# Side-chain swaps in a nanobody against a cupin domain protein

The target was an (S)-ureidoglycine aminohydrolase cupin domain-containing protein from Chloroflexota: MSNQDGLIRSIDPHSAVLDSWPITERDILQGTPAASGKVLWQSDNQCLLNGVWSCTPGSFEFDFTWDETIYFINGRVEISDESGHSQIYNGGDYIHITKGTKTVWKVKQKILKVFYIRSDDPVVF

The starting binder was a 115-residue nanobody: QVQLQESGGGLVQAGGSLRLSCAASGSTISLYATTWYRQAPGKQREWVATMTTDGKLLYASSVEGRFTLSRDNAKNTVYLQMNSLKPEDTAVYYCNLRGGMAQYWGQGTQVTVSS

A model of the two together, with the target as the first chain:
Amino acid sequence: MSNQDGLIRSIDPHSAVLDSWPITERDILQGTPAASGKVLWQSDNQCLLNGVWSCTPGSFEFDFTWDETIYFINGRVEISDESGHSQIYNGGDYIHITKGTKTVWKVKQKILKVFYIRSDDPVVF
Amino acid sequence: QVQLQESGGGLVQAGGSLRLSCAASGSTISLYATTWYRQAPGKQREWVATMTTDGKLLYASSVEGRFTLSRDNAKNTVYLQMNSLKPEDTAVYYCNLRGGMAQYWGQGTQVTVSS
């Protein structure tokens, strides 16, 4: 069976085993948020990718150096930006964060999301 | 905690070569993707090359064929061999390691290519 037979790929986000994707300690603001994730697919130039991500409660800063589209499967998070805008997102919410956005995430209930990233540079987890 | 030290920069004439080193301490470098970026005065930081965690090598079109990534696991170091250097390659070169949500940056090493 060739690698081309895997051109349709899937993950069950609810049961997938996710790898630890630690948050840089300097970026953590409160608690001990523990992030994990798994890439489903990534383009050959590494600039386009999608996958699953989860994070336990806590707060951290994240500077988006890429565009990211997110569908929240479950959980509750407050996301704010440098303009002072802040909004709470829950399971069922579908958002886009544009490259250059500097955010603070306050995870209130464990997050499970799927994401799609478009970047000008290779992205690696 | 992971720390990075770049070295190997300097002044070189056009057409010459330099080898940059990114040495890691506090963790095993092969657990991370290693990326070189560069930034010339007054310009935005530019992606140069990436070695993925599974060893795939990716290069910006402006450097492909001239720059080569390699890794020495015993020295916990990734190298950027830069050949056929041009004045346009003049910049501070930064090493970046990325694993999961974490990333680490070195201080940068200056490369100056004179004509």
């Amino acid at each position: 069976m060739s690698n081309q037979d895997g051109l349709i790929r899937s993950i069950d986000p609810h049961s997938a085993v996710l790898d630890s994707w630690p948050i840089t300690e300097r970026d953590i603001l409160q608690g001990t948020p523990a992030a994990s994730g798994k890439v489903l697919w990534q383009s050959d130039n590494q600039c386009l990718l999608n996958g699953v991500w989860s994070c336990t409660p806590g707060s951290f800063e994240f500077d988006f150096t890429w565009d990211e589209t997110i569908y929240f499967i479950n959980g509750r998070v407050e996301i704010s930006d440098e303009s002072g805008h802040s909004q709470i997102y829950n399971g069922g919410d579908y958002i886009h964060i544009t490259k250059g956005t500097k955010t603070v995430w306050k995870v209130k209930q464990k997050i499970l999301k799927v994401f799609y990233i478009r970047s000008d540079d290779p992205v690696v987890f | 905690q992971v720390q990075l030290q770049e070295s190997g920069g300097g002044l070189v004439q056009a057409g010459g070569s330099l080898r940059l080193s990114c040495a890691a301490s506090g963790s095993t470098i092969s657990l991370y993707a290693t990326t070189w970026y560069r930034q010339a005065p007054g310009k935005q930081r530019e992606w140069v090359a990436t070695m993925t965690t599974d060893g795939k090598l990716l290069y910006a079109s402006s450097v492909e064929g001239r720059f080569t990534l390699s890794r020495d696991n015993a020295k916990n170091t990734v190298y950027l061999q830069m050949n056929s250097l041009k004045p346009e390659d003049t910049a501070v070169y930064y090493c970046n390691l990325r694993g999961g949500m974490a990333q680490y940056w070195g201080q940068g090493t200056q490369v100056t290519v004179s004509s």

The site included the target's loop segments W21–T24, D44–Q46 and D121–F125, together with strand aromatics such as W53 and F62. In the binder's CDR3, M101 lay against target W21, I23, W53 and F62, while the backbones of M101 and A102 hydrogen-bonded to that of target P22. CDR1, CDR2 and the framework met the other loops. Numbering is sequential along each chain and follows no antibody scheme.

All structures and binding outcomes here were computed rather than measured. Each step was compared with the parent, the best design up to that point.

## 1. A33T/G100N

With A33T/G100N, predicted binding fell sharply, and the parent was kept. Binder A33 had rested on target V124, and G100 had grazed target W21, P22, V124 and F125. The variant could not be placed reliably. Either larger side chain may have crowded the interface.

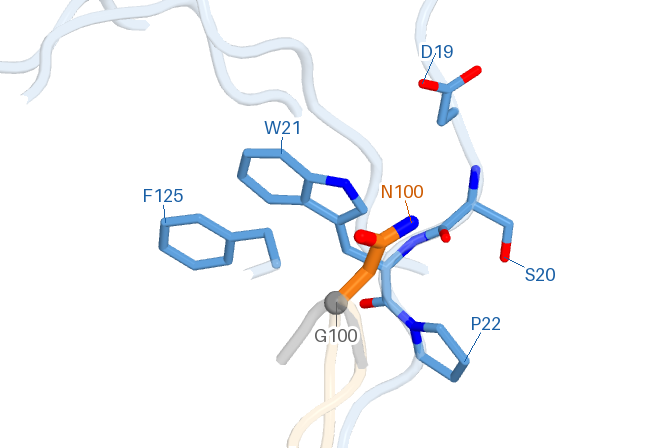
G100N overlaid on the parent's pose, with the old residue gray, the new orange, and target D19, S20, W21, P22 and F125 blue. Here and below, any dashes link polar atoms that lie close in one sampled model; the text follows the consensus of the predictions, so the two can differ.

## 2. I29V/R98K

The I29V/R98K variant outperformed the parent in predicted binding, and both swaps were carried forward. Binder position 29, in CDR1, had no lasting target contact before or after. In CDR3, R98 had only brushed target W66 and V124, whereas K98 packed against V124. Lysine's slimmer tip may have let its aliphatic stem settle on the valine, although neither swap was tested alone. Binder A102 also gained contact with target T24.

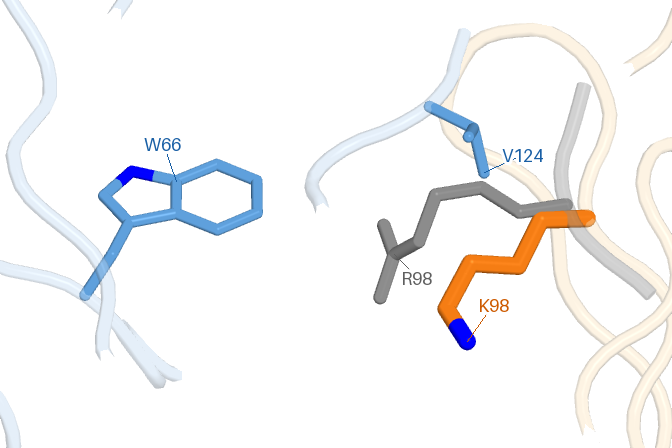
R98K beside target W66 and V124.

## 3. T50K/M101I

After T50K/M101I, the complex was predicted to form far less readily, and both swaps were dropped. Binder T50, in CDR2, had lightly touched target P122 and V124, while M101 had nestled among the target's aromatics. No dependable pose remained. Branched isoleucine may have fitted poorly where flexible methionine lay, or lysine may have brought unwelcome charge to a nonpolar surface.

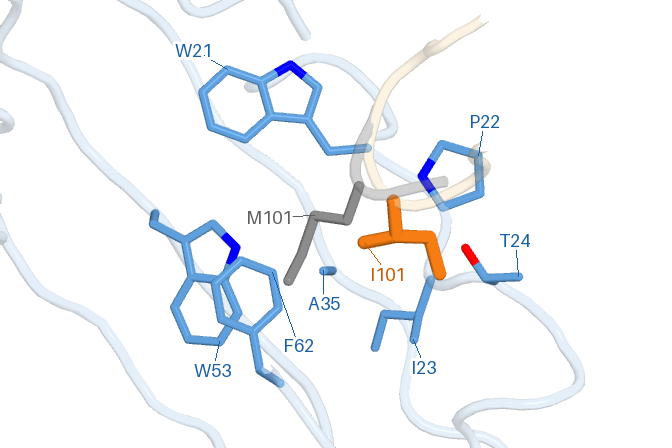
M101I overlaid on the parent's pose, among target residues including W21, I23, W53 and F62.

## 4. G100S

When G100S was applied alone, modelled binding dropped steeply, so the parent stood. The binder's glycine had skimmed target W21, P22, V124 and F125, but the serine variant had no convincing placement. That so small an addition sufficed suggested either very little room or a CDR3 backbone shape that required glycine.

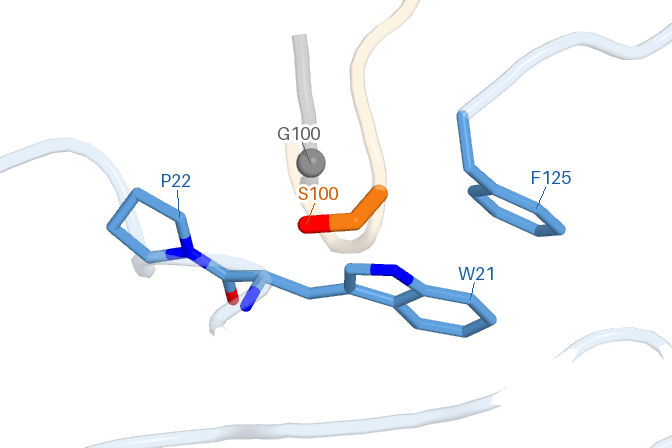
G100S near target W21, P22 and F125.

## 5. M101F/Q103E

M101F/Q103E left the parent as by far the better predicted binder. Binder M101 had supplied hydrophobic packing, and Q103 a backbone hydrogen bond to target T24; the variant's position was uncertain. A rigid ring may have been too bulky for the aromatic cluster, or glutamate's charge may have been at fault.

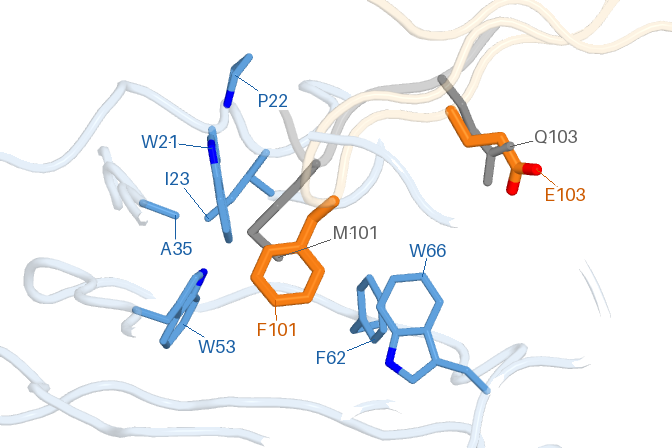
M101F/Q103E with target residues including W21, I23, W53, F62 and W66.

## 6. G100L

With G100L, the complex was expected to form much less readily, and the swap was discarded. Glycine's light contacts around target W21 and F125 gave way to an unresolved pose. Hydrophobic leucine failed as polar serine had, which pointed to size or backbone geometry more than polarity.

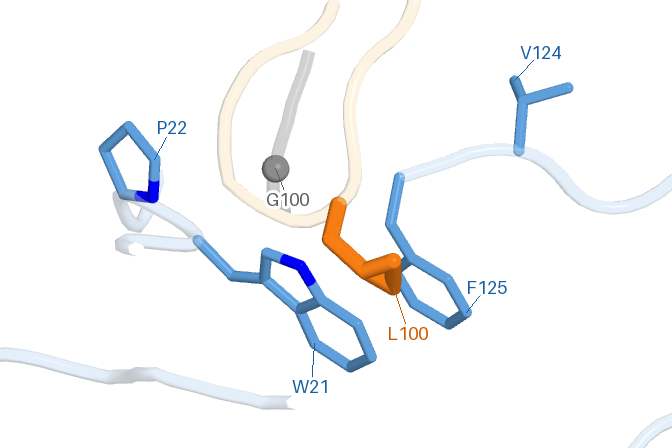
G100L overlaid on the parent's pose, beside target W21, P22, V124 and F125.

## 7. A33I/G100S

A33I/G100S greatly lowered predicted binding and was not retained. Binder A33 had lain against target V124, which G100 also grazed, but no reliable arrangement emerged for the variant. G100S had already been damaging alone, so the step showed only that isoleucine in CDR1 did not rescue it.

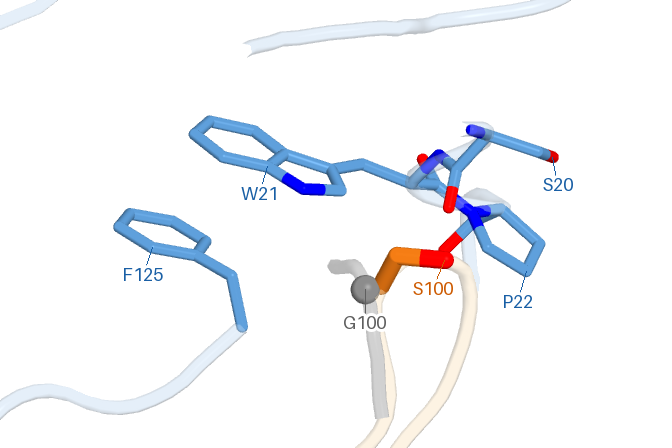
G100S overlaid on the parent's pose, with target S20, W21, P22 and F125.

## 8. T53R

The T53R variant far surpassed the parent in predicted binding and replaced it. In CDR2, threonine had scarcely reached target F125, whereas arginine hydrogen-bonded to that residue's backbone. Its length and hydrogen-bond donors probably bridged a gap that threonine could not. Binder Y104 also gained a hydrogen bond to target E25.

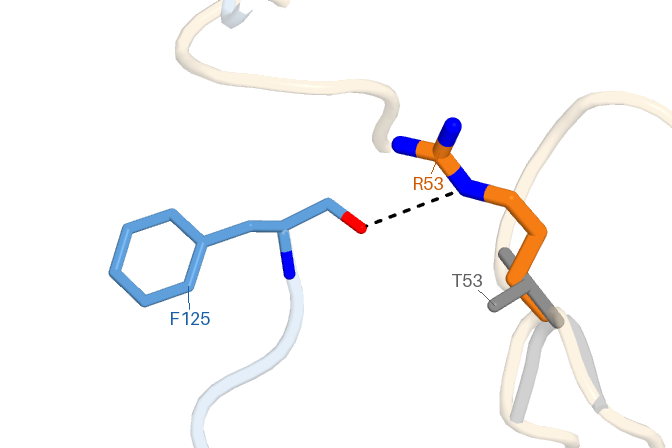
T53R beside target F125.

## 9. R53H/G99I

Once the binder carried R53H/G99I, its modelled complex formed far less readily, and the parent remained. Binder H53 only brushed target F125, losing arginine's hydrogen bond. In CDR3, G99 had grazed target P22 and F125, while I99 grazed P22 alone. Histidine's shorter reach was a plausible cause, though isoleucine may also have strained the loop.

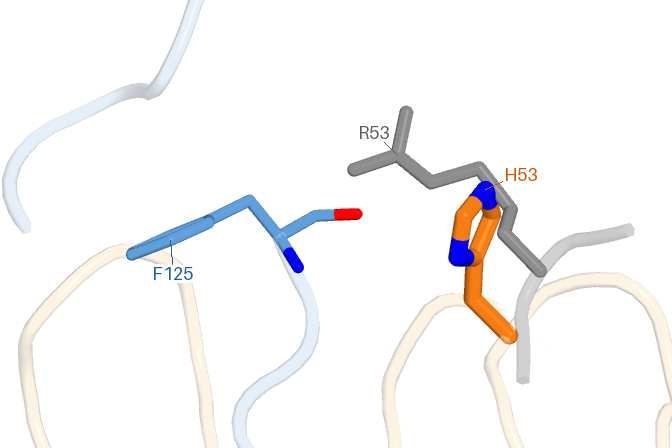
R53H beside target F125.

## 10. L58P/Y104D

Computed binding declined heavily with L58P/Y104D, and neither swap was kept. In CDR2, P58 retained leucine's contact with target P122 but not Q46. In CDR3, D104 traded tyrosine's hydrogen bond to target E25 for a salt bridge with target R26. Binder V2, Y37 and W47 gained contacts with target R26, D121 and D120, respectively, while binder K98 lost its packing against target V124. The new interactions apparently did not offset the losses, and proline may have distorted CDR2.

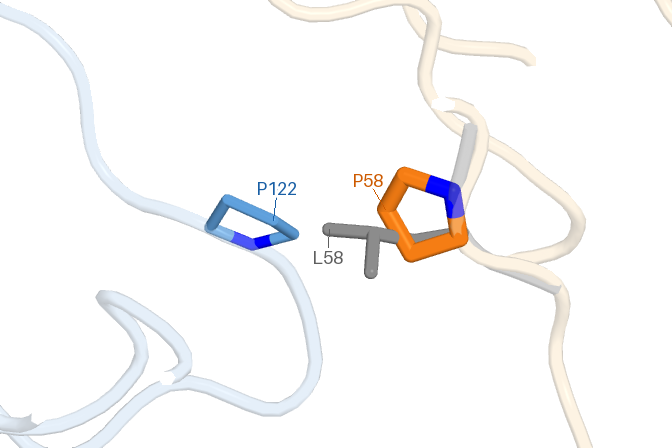
L58P near target P122, with the parent overlaid on the variant's pose.

## 11. G99E/A102I

Against G99E/A102I, the parent remained much the stronger predicted binder. Binder G99 had skirted target P22 and F125, and A102 had bonded to the backbone of target P22 while resting on T24. The variant could not be positioned with confidence. Added bulk at either CDR3 site, or the new charge, may have disturbed this close approach.

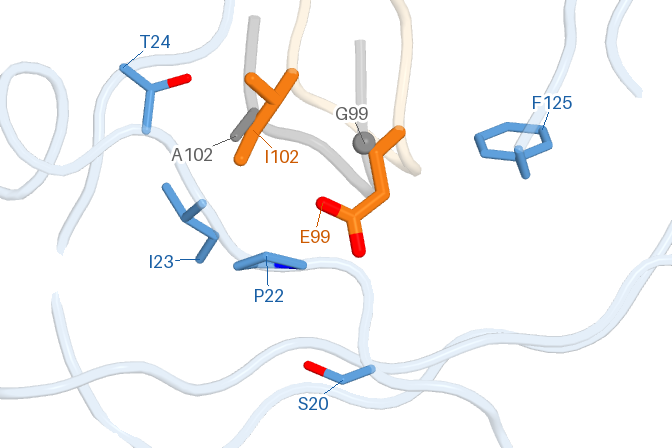
G99E/A102I with target S20, P22, I23, T24 and F125.

## 12. D54E/Q103S

With D54E/Q103S, the complex was predicted to form more readily, and this variant became the parent. Binder position 54, in CDR2, made no persistent target contact as either acid. Binder S103 kept the backbone hydrogen bond to target T24 and added another to target R26. A smaller side chain may have let CDR3 lie closer, although a contribution from D54E could not be excluded.

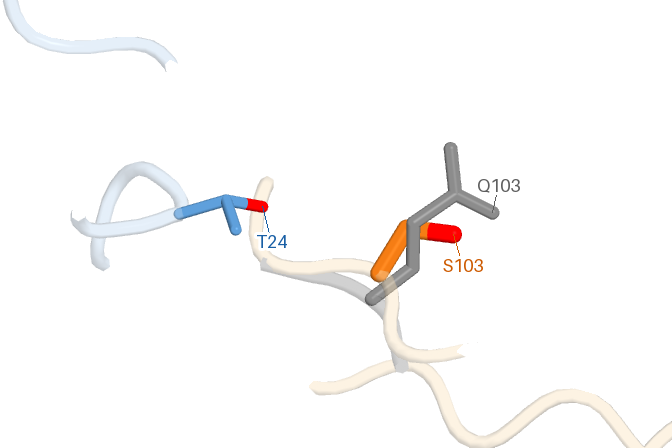
Q103S beside target T24.

## 13. Y104R

Applying Y104R reduced predicted binding, so tyrosine stayed. In this parent, binder Y104 touched target T24 and R26 only lightly. Arginine placed a positive charge near target R26, making repulsion a likely explanation. Binder M101 also lost the contact it had by then made with target F60.

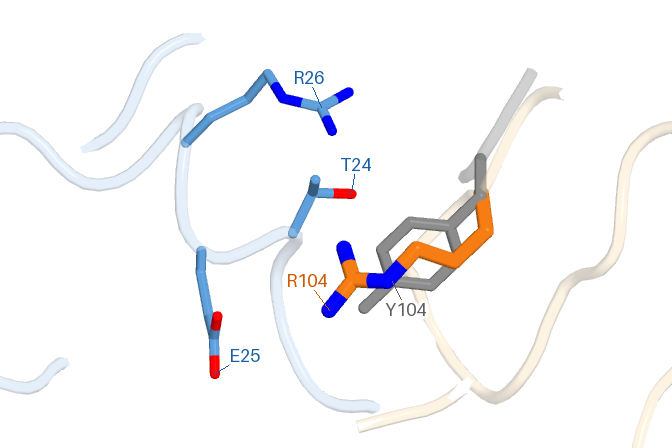
Y104R near target T24, E25 and R26.

## 14. R53T/K98R

The double reversion R53T/K98R fell far short of the parent in modelled binding and was set aside. Binder T53 lost the hydrogen bond to target F125, while R98 packed against target V124 as lysine had. Together with step 8, this suggested that losing R53 was the main cost.

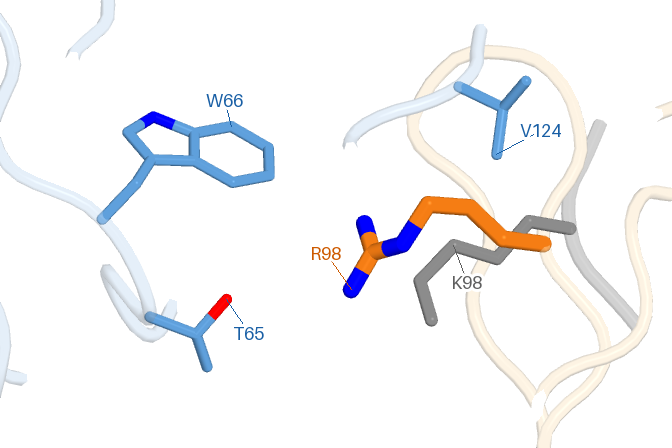
K98R with target T65, W66 and V124.

## 15. K98D/A102M

Following K98D/A102M, the complex was expected to form much less readily, leaving the parent in place. Binder K98 and A102 had lain against target V124 and T24, respectively; the variant had no trustworthy pose. Aspartate reversed the charge and removed most of the aliphatic stem, while methionine may have crowded the backbone pairing with target P22. Either could have been responsible.

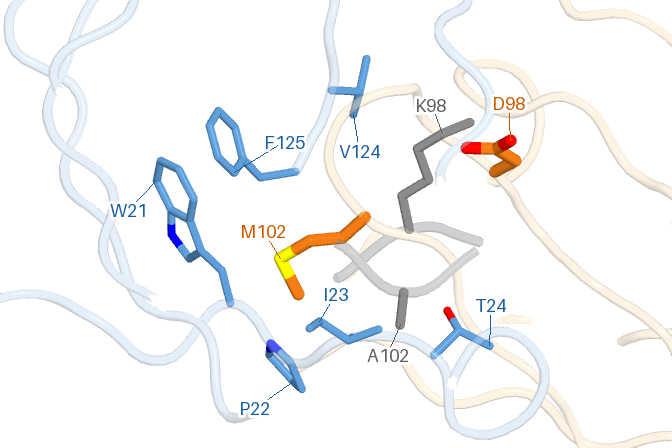
K98D/A102M with target residues including P22, T24, V124 and F125.

## 16. K56N/G100I

With K56N/G100I, predicted binding went down markedly, and the parent was retained. Binder K56, in CDR2, had hydrogen-bonded to the backbone of target D44, and G100 had lain close to target W21 and F125. The variant's placement was unresolved. The result matched the other replacements of G100, although asparagine's shorter reach may have added to it.

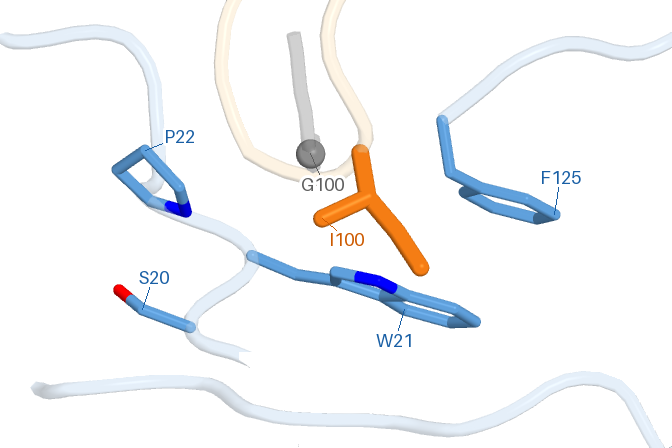
G100I overlaid on the parent's pose, near target S20, W21, P22 and F125.

## The resulting design and the target's preferences

The best design arose in step 12, carried I29V/T53R/D54E/R98K/Q103S, and was predicted to bind far better than the start, with a confidently modelled interface: QVQLQESGGGLVQAGGSLRLSCAASGSTVSLYATTWYRQAPGKQREWVATMTREGKLLYASSVEGRFTLSRDNAKNTVYLQMNSLKPEDTAVYYCNLKGGMASYWGQGTQVTVSS

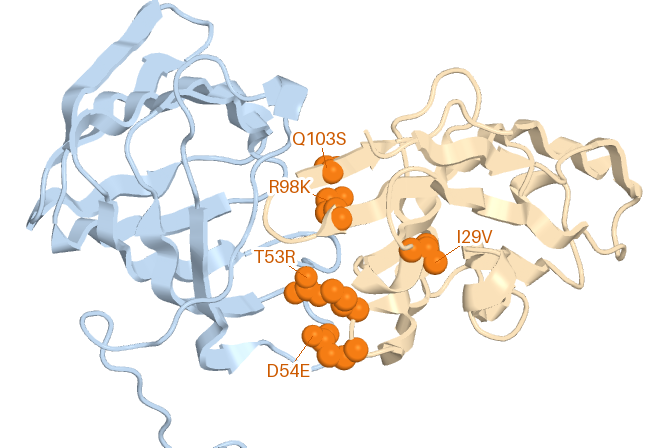
The whole complex, with the target pale blue, the binder pale orange, and the I29V/T53R/D54E/R98K/Q103S side chains as orange spheres.

The predictions favored a CDR3 lying closely along target P22–R26, held by backbone hydrogen bonds from binder M101, A102 and S103. Flexible, hydrophobic M101 met target I23, W53, F60 and F62, flanked by glycines at 99 and 100 and small side chains at 102 and 103. In CDR2, they favored a long hydrogen-bond donor, R53, reaching the backbone of target F125. The design also retained binder A33 and K98 against target V124, binder W47 and L58 around target P122, and binder K56 bonded to target D44.

The clearest things to avoid, according to the predictions, were a side chain at binder position 100 and a positive charge at position 104, near target R26. Bulk at binder positions 99 or 102, a branched or aromatic residue at 101, aspartate at 98 and proline at 58 were also disfavored, but only in paired swaps, so their individual effects remained uncertain.